Interviewer: The target is the FeS cluster biogenesis domain-containing protein from Lacticaseibacillus.

Target sequence: MTELRITPDAAAKIQAAGSDYAMVLDYDDGVGPFSAVGVCSLNLSFNLILTPKENVTADFNTVIDSTLGPVYVKDYSAEYFEGNPVLKLGFGSVLALANDSGLIDGAVEMRVVNEVAAKATVDGPASC

Starting binder: GPALSAARRAYIRYRIDKDERKLALDEAFLEDYERRKRNGEDVDAIYNFFEFPSADQYADEIREDVRLLRIELAILRAALQ

Computed backbone of the complex, before any changes:
């Protein structure tokens, strides 16, 4: 399992949002409480979710190590975290995710989510 | 085809908005990058965001991202209409 490297400037931005949160790198495909409900996306899109550990649903059943500790991901998105994955600040001081194959998402949106809907509709992964 | 649910239309609108923001960011980068190159600035020193790719390689990645975003936006906009 390859560690997600988080650069110092990205880590500072994440830590400034708060402490005592679990980190979720949510492949934004419409599955789970942090993706908008809808159809599958044709482009790669990730959100970095900071949320209390108890809000991490079964959709995020895979854990990767990172510079800032465990990161919860969807198991079918884990392939993007192979090949020396890195989360850093890109142009405009926006979080960007890359690996040895190149840029994965140049604009990872960070969100702090303190409450999730108790009954989120959970379907299987959207496949378009 | 079948009418999209209100929730699915809301997700498509959310994704269009996110993709438009990403496209704007990518285009701002390419304009800044092209301007600096024309001015003879050291783009590799300025845009050292990723240790392995050069600024030129990063710009190529961003150009591809723009191409894909424009395709996705066209598809998503059509799905709402």
């Amino acid at each position: 399992m390859t560690e997600l490297r988080i650069t110092p400037d990205a880590a500072a931005k994440i830590q400034a949002a708060g402490s005592d949160y679990a980190m979720v790198l949510d492949y934004d495909d419409g599955v789970g409480p942090f993706s908008a409900v809808g159809v599958c996306s044709l482009n790669l899109s990730f959100n970095l979710i900071l949320t209390p550990k108890e809000n991490v649903t079964a959709d995020f059943n895979t854990v990767i190590d990172s510079t800032l500790g465990p990161v919860y991901v969807k198991d079918y998105s884990a392939e993007y975290f192979e090949g020396n994955p890195v989360l850093k600040l890109g142009f405009g001081s926006v979080l960007a995710l890359a690996n040895d194959s190149g840029l994965i998402d140049g604009a990872v949106e960070m969100r702090v989510v303190n409450e999730v809907a108790a009954k989120a509709t959970v379907d299987g992964p959207a496949s378009c | 085809g079948p009418a999209l649910s209100a929730a699915r239309r809301a997700y498509i609108r959310y994704r269009i908005d996110k993709d438009e923001r990403k496209l704007a960011l990518d285009e701002a980068f390419l304009e800044d990058y092209e301007r600096r190159k024309r001015n003879g600035e050291d783009v590799d020193a300025i845009y050292n965001f990723f240790e392995f790719p050069s600024a030129d390689q990063y710009a190529d990645e961003i150009r591809e991202d723009v191409r894909l975003l424009r395709i996705e936006l066209a598809i998503l906009r059509a799905a709402l209409q």

All structures and binding effects here are computed, and only experiments could confirm them. What does the binder mutation K22L do?

Designer: It is predicted to bind far more weakly. K22, in the first helix, forms a salt bridge with target D105, hydrogen-bonds to the L44 backbone and rests against A107. With leucine, the binder has no reliable placement, probably because a hydrocarbon side chain cannot supply those polar interactions. The starting design remains the running best.

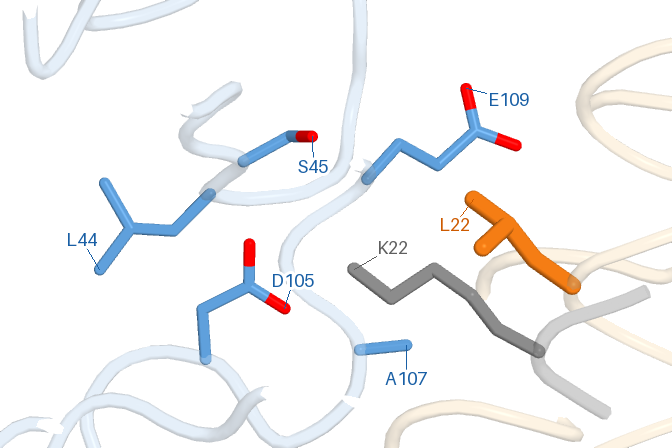
K22L near target L44, D105 and A107, with the old side chain gray, the new one orange and target residues blue. These views use one predicted model apiece and draw its polar contacts as dashes; the description keeps to bonds found in a majority of the models.

Interviewer: What about K18E with L25V, in the same helix?

Designer: The predicted effect is strongly negative, and the pose is again uncertain. K18 pairs with target D28 and hydrogen-bonds to S45 and N47, while L25 lies against F91 and V94. Glutamate would plausibly repel D28, and valine has less reach, but their effects cannot be separated. Neither is kept.

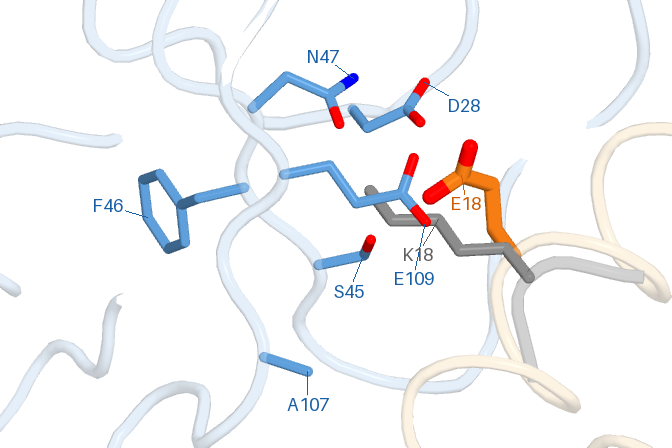
K18E laid onto the earlier design's pose, near target D28, S45 and N47.

Interviewer: And A28V on the binder?

Designer: Predicted binding is about the same, so alanine stays. Both side chains touch target F91, and binder Y11 picks up a contact with target G30. The extra bulk seems to fit without adding anything useful.

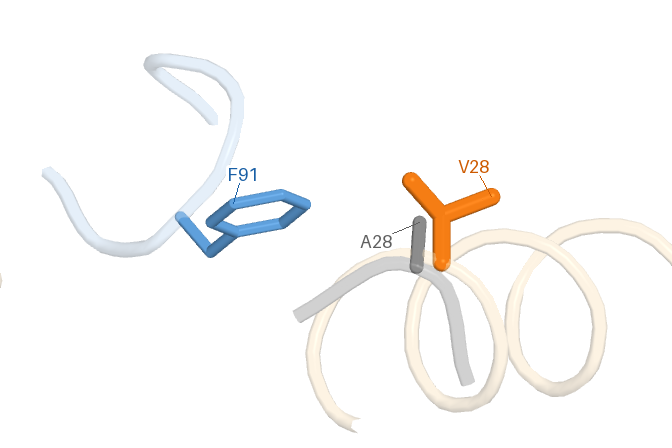
A28V beside target F91.

Interviewer: How does K22N fare together with F50L?

Designer: This variant is predicted to bind more weakly and is dropped. Asparagine still reaches target A107 but loses the D105 salt bridge and the L44 hydrogen bond. In the binder's loop, F50 only grazes target K88, whereas leucine contacts G90 and bonds to K88 through its backbone. Given K22L, I suspect the missing lysine, though the pair cannot prove it.

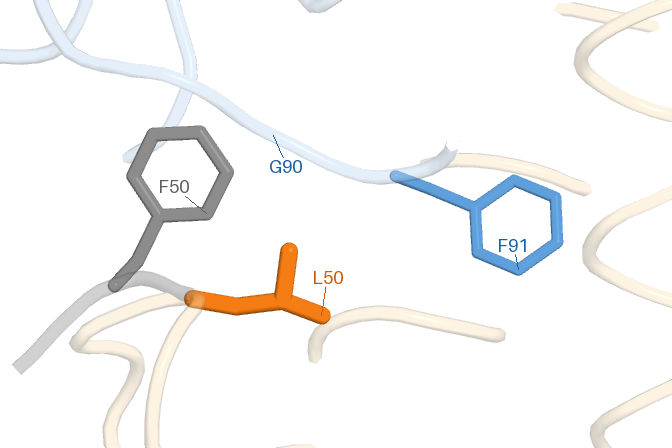
F50L near target G90 and F91, with the old binder laid onto the new pose.

Interviewer: What happens with Y58M in the third helix?

Designer: The predicted effect is negative, so tyrosine stays. Its ring rests on target L103, while methionine finds no lasting partner, although binder R8 gains a contact with target V122. A broad, rigid ring may cover that leucine better than a flexible chain can.

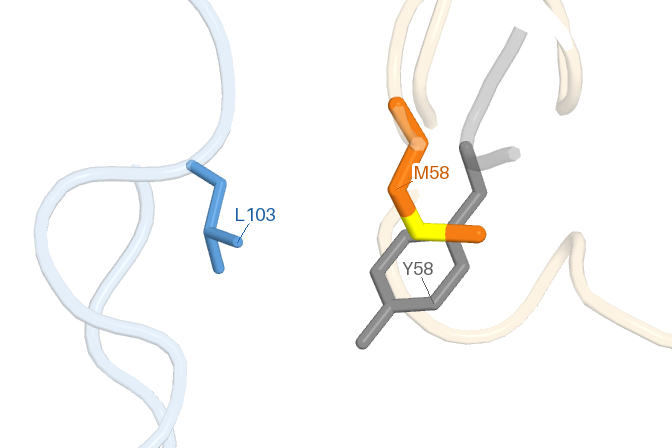
Y58M beside target L103.

Interviewer: Suppose D26F and I75E come together.

Designer: That variant is predicted to bind more tightly and becomes the running best. D26, in the first helix, has no stable partner, but phenylalanine lies over target G106 and A107, small residues that leave room for a ring. Position 75, in the third helix, only brushes target L42 before and after. Binder I62 also gains target L103, while Y11 loses V39. The ring is the likelier explanation, but neither mutation appears alone.

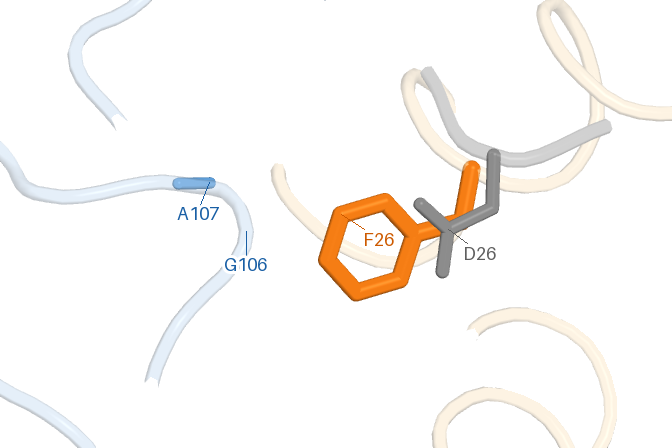
D26F beside target G106 and A107.

Interviewer: On that background, what does F29A do?

Designer: It makes little predicted difference and is not adopted. Alanine at this first-helix position still touches target F91, as phenylalanine does. Other binder residues, including L25, also meet F91, which may make this ring dispensable.

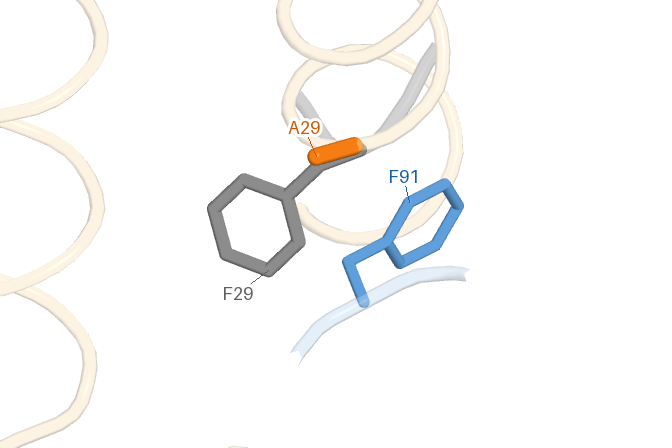
F29A beside target F91.

Interviewer: How about R15K with A79L?

Designer: The predicted effect is neutral, and the running best stands. R15 hydrogen-bonds to target S41 and the D28 backbone, whereas lysine forms a salt bridge with D28. Leucine at 79, in the third helix, only skims target V39, where alanine has no regular contact. One set of polar interactions may simply substitute for another.

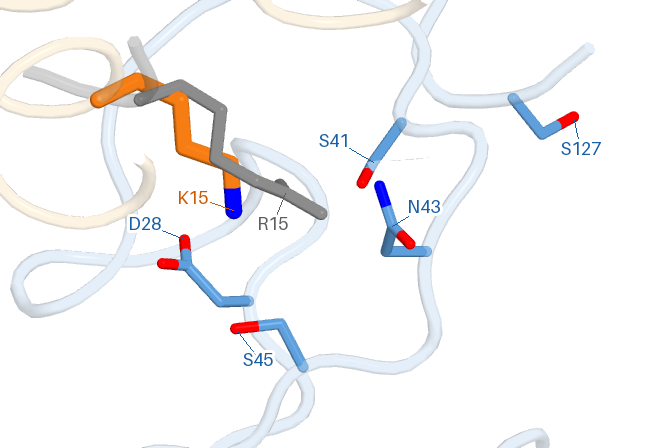
R15K near target D28 and S41.

Interviewer: What follows from A7R with K22E?

Designer: Binding is predicted to weaken, so both are discarded. A7 has no steady partner, and arginine merely brushes target T121 and D123. Glutamate at 22 keeps the A107 contact but replaces the salt bridge with a negative charge beside target D105. That repulsion is the likely cost, although A7R is not ruled out.

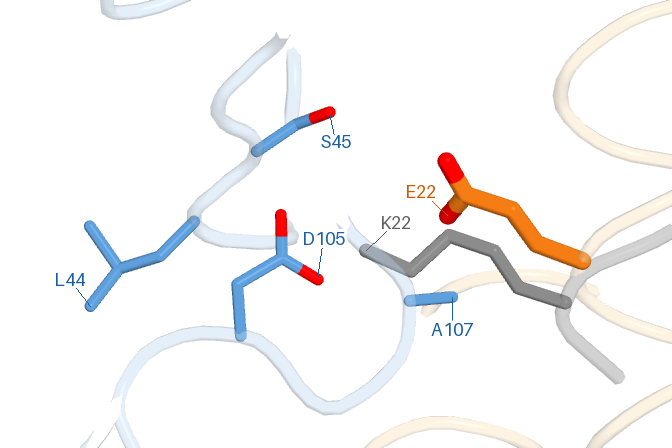
K22E near target L44, D105 and A107.

Interviewer: And F52Q, in the binder's loop?

Designer: Predicted binding holds level, and phenylalanine is retained. The ring lies against target G102 and L103, while glutamine leans on K88 instead. Binder R8 also gains a hydrogen bond to the target's G38 backbone. This loop position seems able to trade partners.

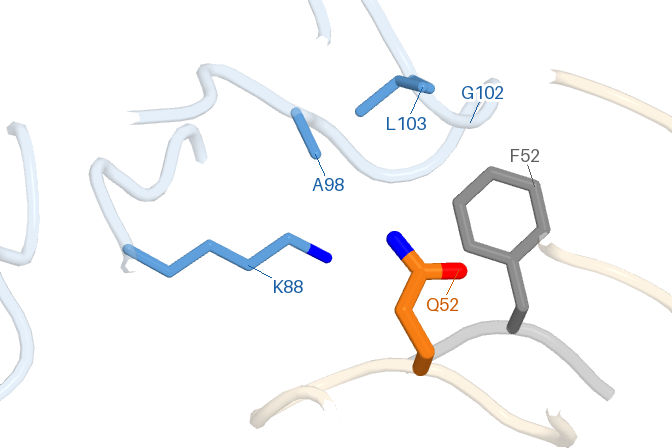
F52Q near target K88, G102 and L103.

Interviewer: What about R8K paired with F50M?

Designer: There is no clear predicted change, so neither carries forward. Position 8, early in the first helix, shifts from glancing contact with target P125 and A126 to equally light contact with V37 and G38. Methionine at 50 touches target G90 and bonds to K88 through its backbone, as leucine does. Those added contacts bring no evident benefit here.

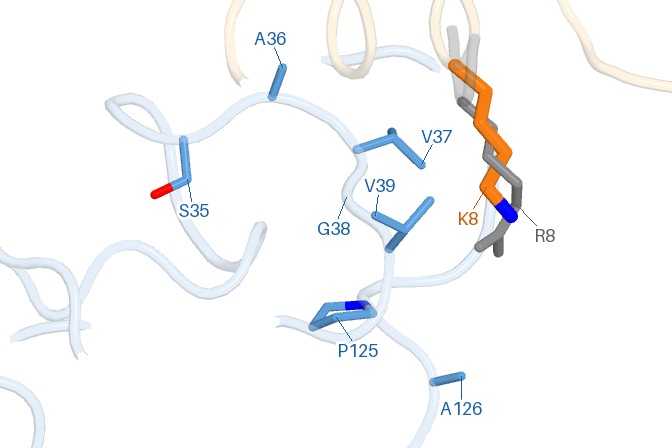
R8K near target V37, G38, P125 and A126.

Interviewer: What does E72A do in the third helix?

Designer: The predicted effect is roughly nil, and glutamate stays. E72 hydrogen-bonds to target S41 and the backbone of L42 and N43, while alanine just grazes N43. Binder R8 and Y11 gain contacts elsewhere, which might compensate. Alternatively, these hydrogen bonds may be worth little more than the ones to water they replace.

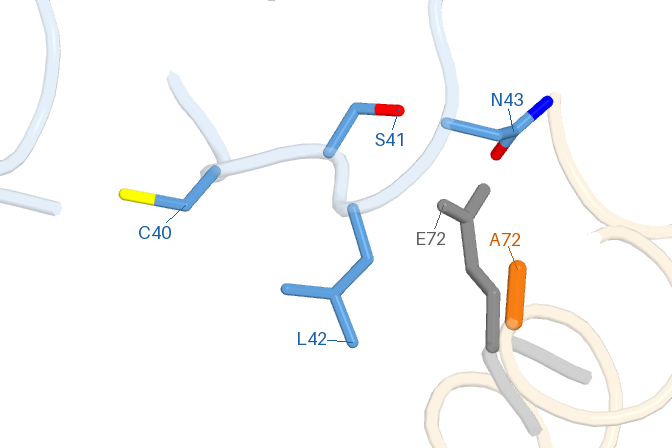
E72A beside target S41, L42 and N43.

Interviewer: And nearby L69N?

Designer: It is predicted to bind about as well and is set aside. Leucine sits against target N43, which asparagine scarcely reaches, and binder E72 loses its bond to the target's L42 backbone. As with E72A, loosening contacts with this target loop appears tolerable.

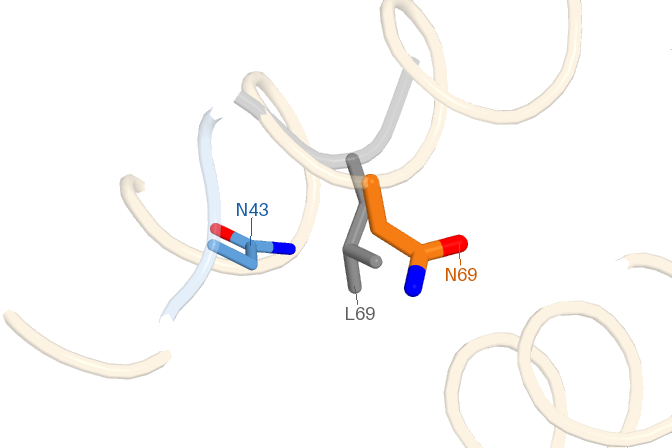
L69N beside target N43.

Interviewer: What does R8K do by itself?

Designer: Predicted binding is essentially unchanged, so R8 remains. Arginine skims target P125 and A126, and lysine skims V37 and V39. Exchanging one flexible, positive side chain for another probably matters little when neither is firmly engaged.

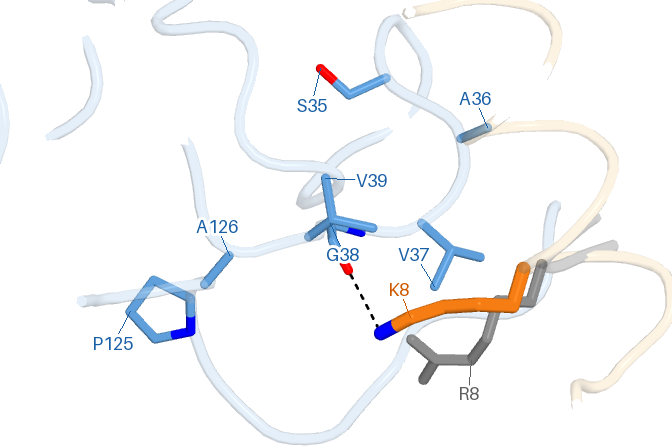
R8K near target V37, V39, P125 and A126.

Interviewer: How does D65Q combine with I71P, both in the third helix?

Designer: The predicted effect is positive, and this becomes the running best. D65 hardly reaches target N43 and L103. Glutamine, longer and able to donate hydrogen bonds, lies against L103 and bonds to the backbone of L103, I104 and G106. Proline at 71 gives up isoleucine's contact with target L42 and may distort the helix. Binder R15 and E72 also lose their bonds to target S41. Q65 offers the clearest explanation, but the gain belongs to the pair.

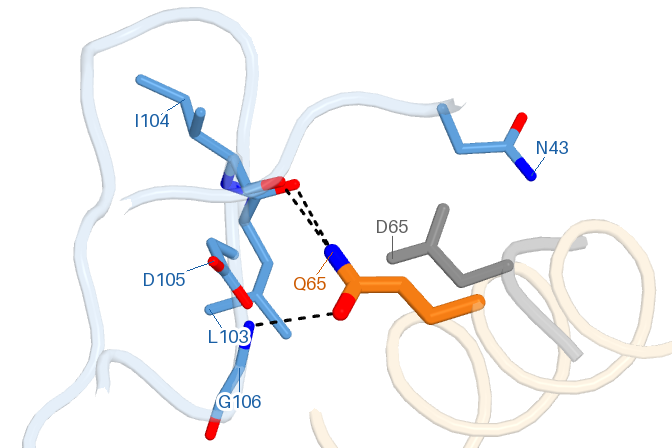
D65Q near target L103, I104 and G106.

Interviewer: What happens with tyrosines at both R8 and K22, that is, R8Y and K22Y?

Designer: The variant is predicted to bind much more weakly and is rejected. Y8 keeps arginine's current contact with target V37 and adds G124 and P125. Y22 lies against V94, A107 and E109, but lysine's D105 salt bridge and its current hydrogen bond to S45 are gone. Binder Y11 and Y14 also lose their bonds to target D28. R8Y may contribute, but every replacement of K22 so far accompanies weaker predicted binding, suggesting that its charge matters.

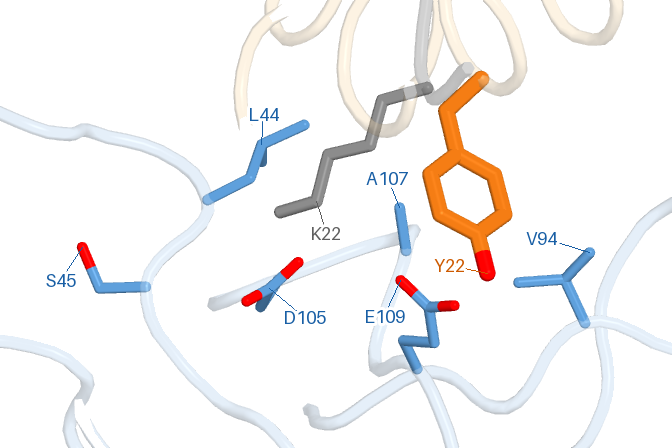
K22Y near target S45, V94, D105, A107 and E109.

Interviewer: And Y47I with L76K?

Designer: The predicted effect is negative, so the running best holds. Y47, in the second helix, now only brushes target F91, and isoleucine loses even that. L76, in the third, lightly touches target V39 and L42, whereas lysine hydrogen-bonds to N43. Meanwhile binder L68 and E72 lose their own bonds to N43. Lysine may disrupt that arrangement, but the contacts do not single out either mutation.

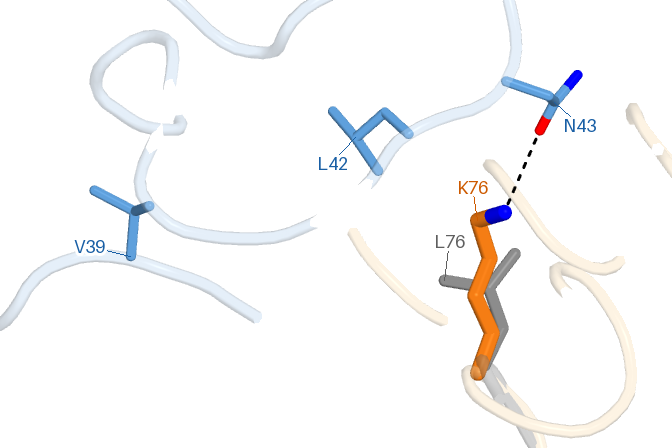
L76K near target V39, L42 and N43.

Interviewer: What does Y14E do in the first helix?

Designer: It is predicted to bind more tightly and becomes the running best. Tyrosine hydrogen-bonds to target D28 and N47, while glutamate simply rests against A36, so the local contacts do not explain the gain. The neighbors rearrange, though. Binder Y11 leaves target D28 and G30 to meet K119 and bond to the A120 backbone, and R15 trades its L42 contact for a bond to the V37 backbone. Removing the ring may let this stretch settle more favorably.

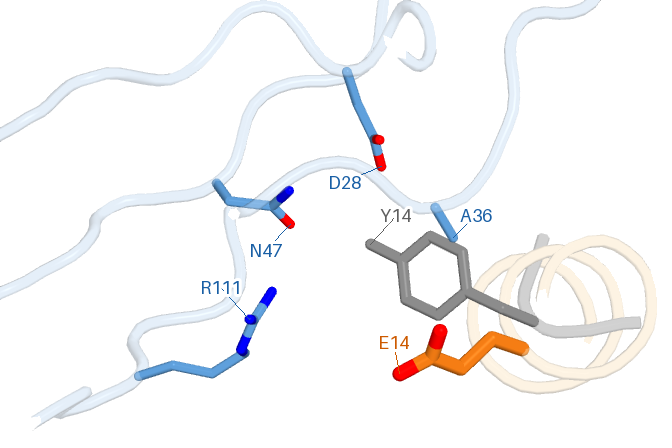
Y14E near target D28, A36 and N47.

Interviewer: How about R15Y with E51Y?

Designer: Weaker binding is predicted, and neither is kept. R15 hydrogen-bonds to the backbone of target D28 and V37, while tyrosine lies against D28, A36 and L42 without those bonds. In the binder's loop, E51 forms a salt bridge with target R5, which tyrosine exchanges for packing against R5 and V86. Both replace charged interactions with ring contacts, and either could be responsible.

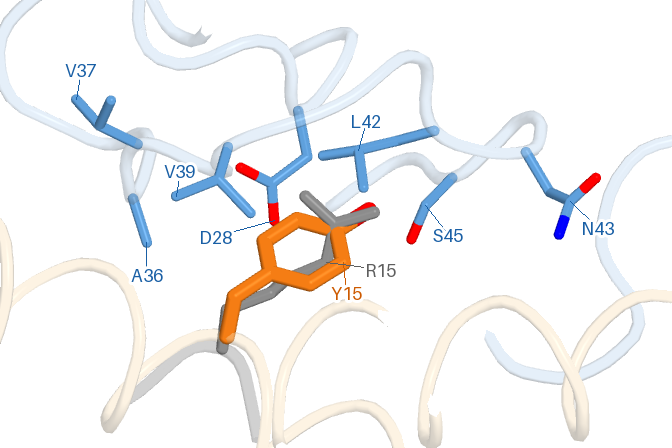
R15Y near target D28, A36, V37 and L42.

Interviewer: Which design comes out best overall?

Designer: The one carrying Y14E, D26F, D65Q, I71P and I75E. It is predicted to bind far more tightly than the start, with a confidently modelled interface.

Final binder: GPALSAARRAYIRERIDKDERKLALFEAFLEDYERRKRNGEDVDAIYNFFEFPSADQYADEIREQVRLLRPELAELRAALQ

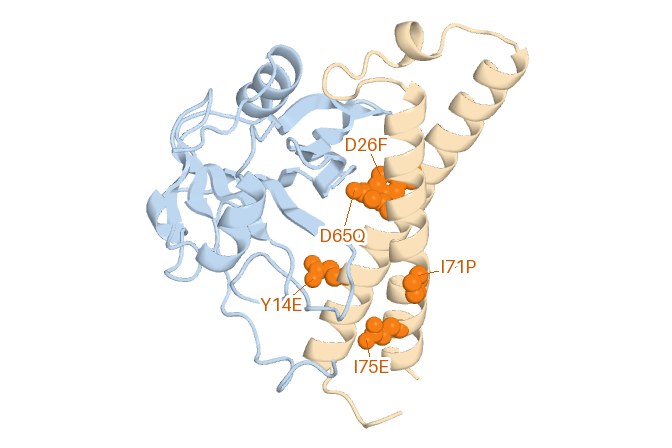
The whole final complex, with the target pale blue, the binder pale orange and side chains that differ from the start as orange spheres.

Interviewer: What does this target want from a binder?

Designer: The predictions favor positive side chains facing its acidic residues. The firmest case is binder K22 against target D105. K18 against D28 and R15 along the target backbone also look worth keeping, though they change only in paired variants, and lysine seems acceptable at 15. R21 and E51 add salt bridges to target E109 and R5.

Around those charges, the predictions favor nonpolar cover: binder L25 against target F91 and V94, F26 over G106 and A107, and a ring at 58, which meets L103 in the starting design. A hydrogen-bond donor at 65 suits the target backbone from L103 to G106. Support for F26 and Q65 comes with their partners, E75 and P71. At 14, glutamate is preferred to tyrosine, while positions 8, 28, 29, 52, 69 and 72 tolerate the substitutions tried.

The predictions argue against removing the charge at 22, placing acids opposite target D105 or D28, and exchanging charged contacts for rings merely to cover more surface.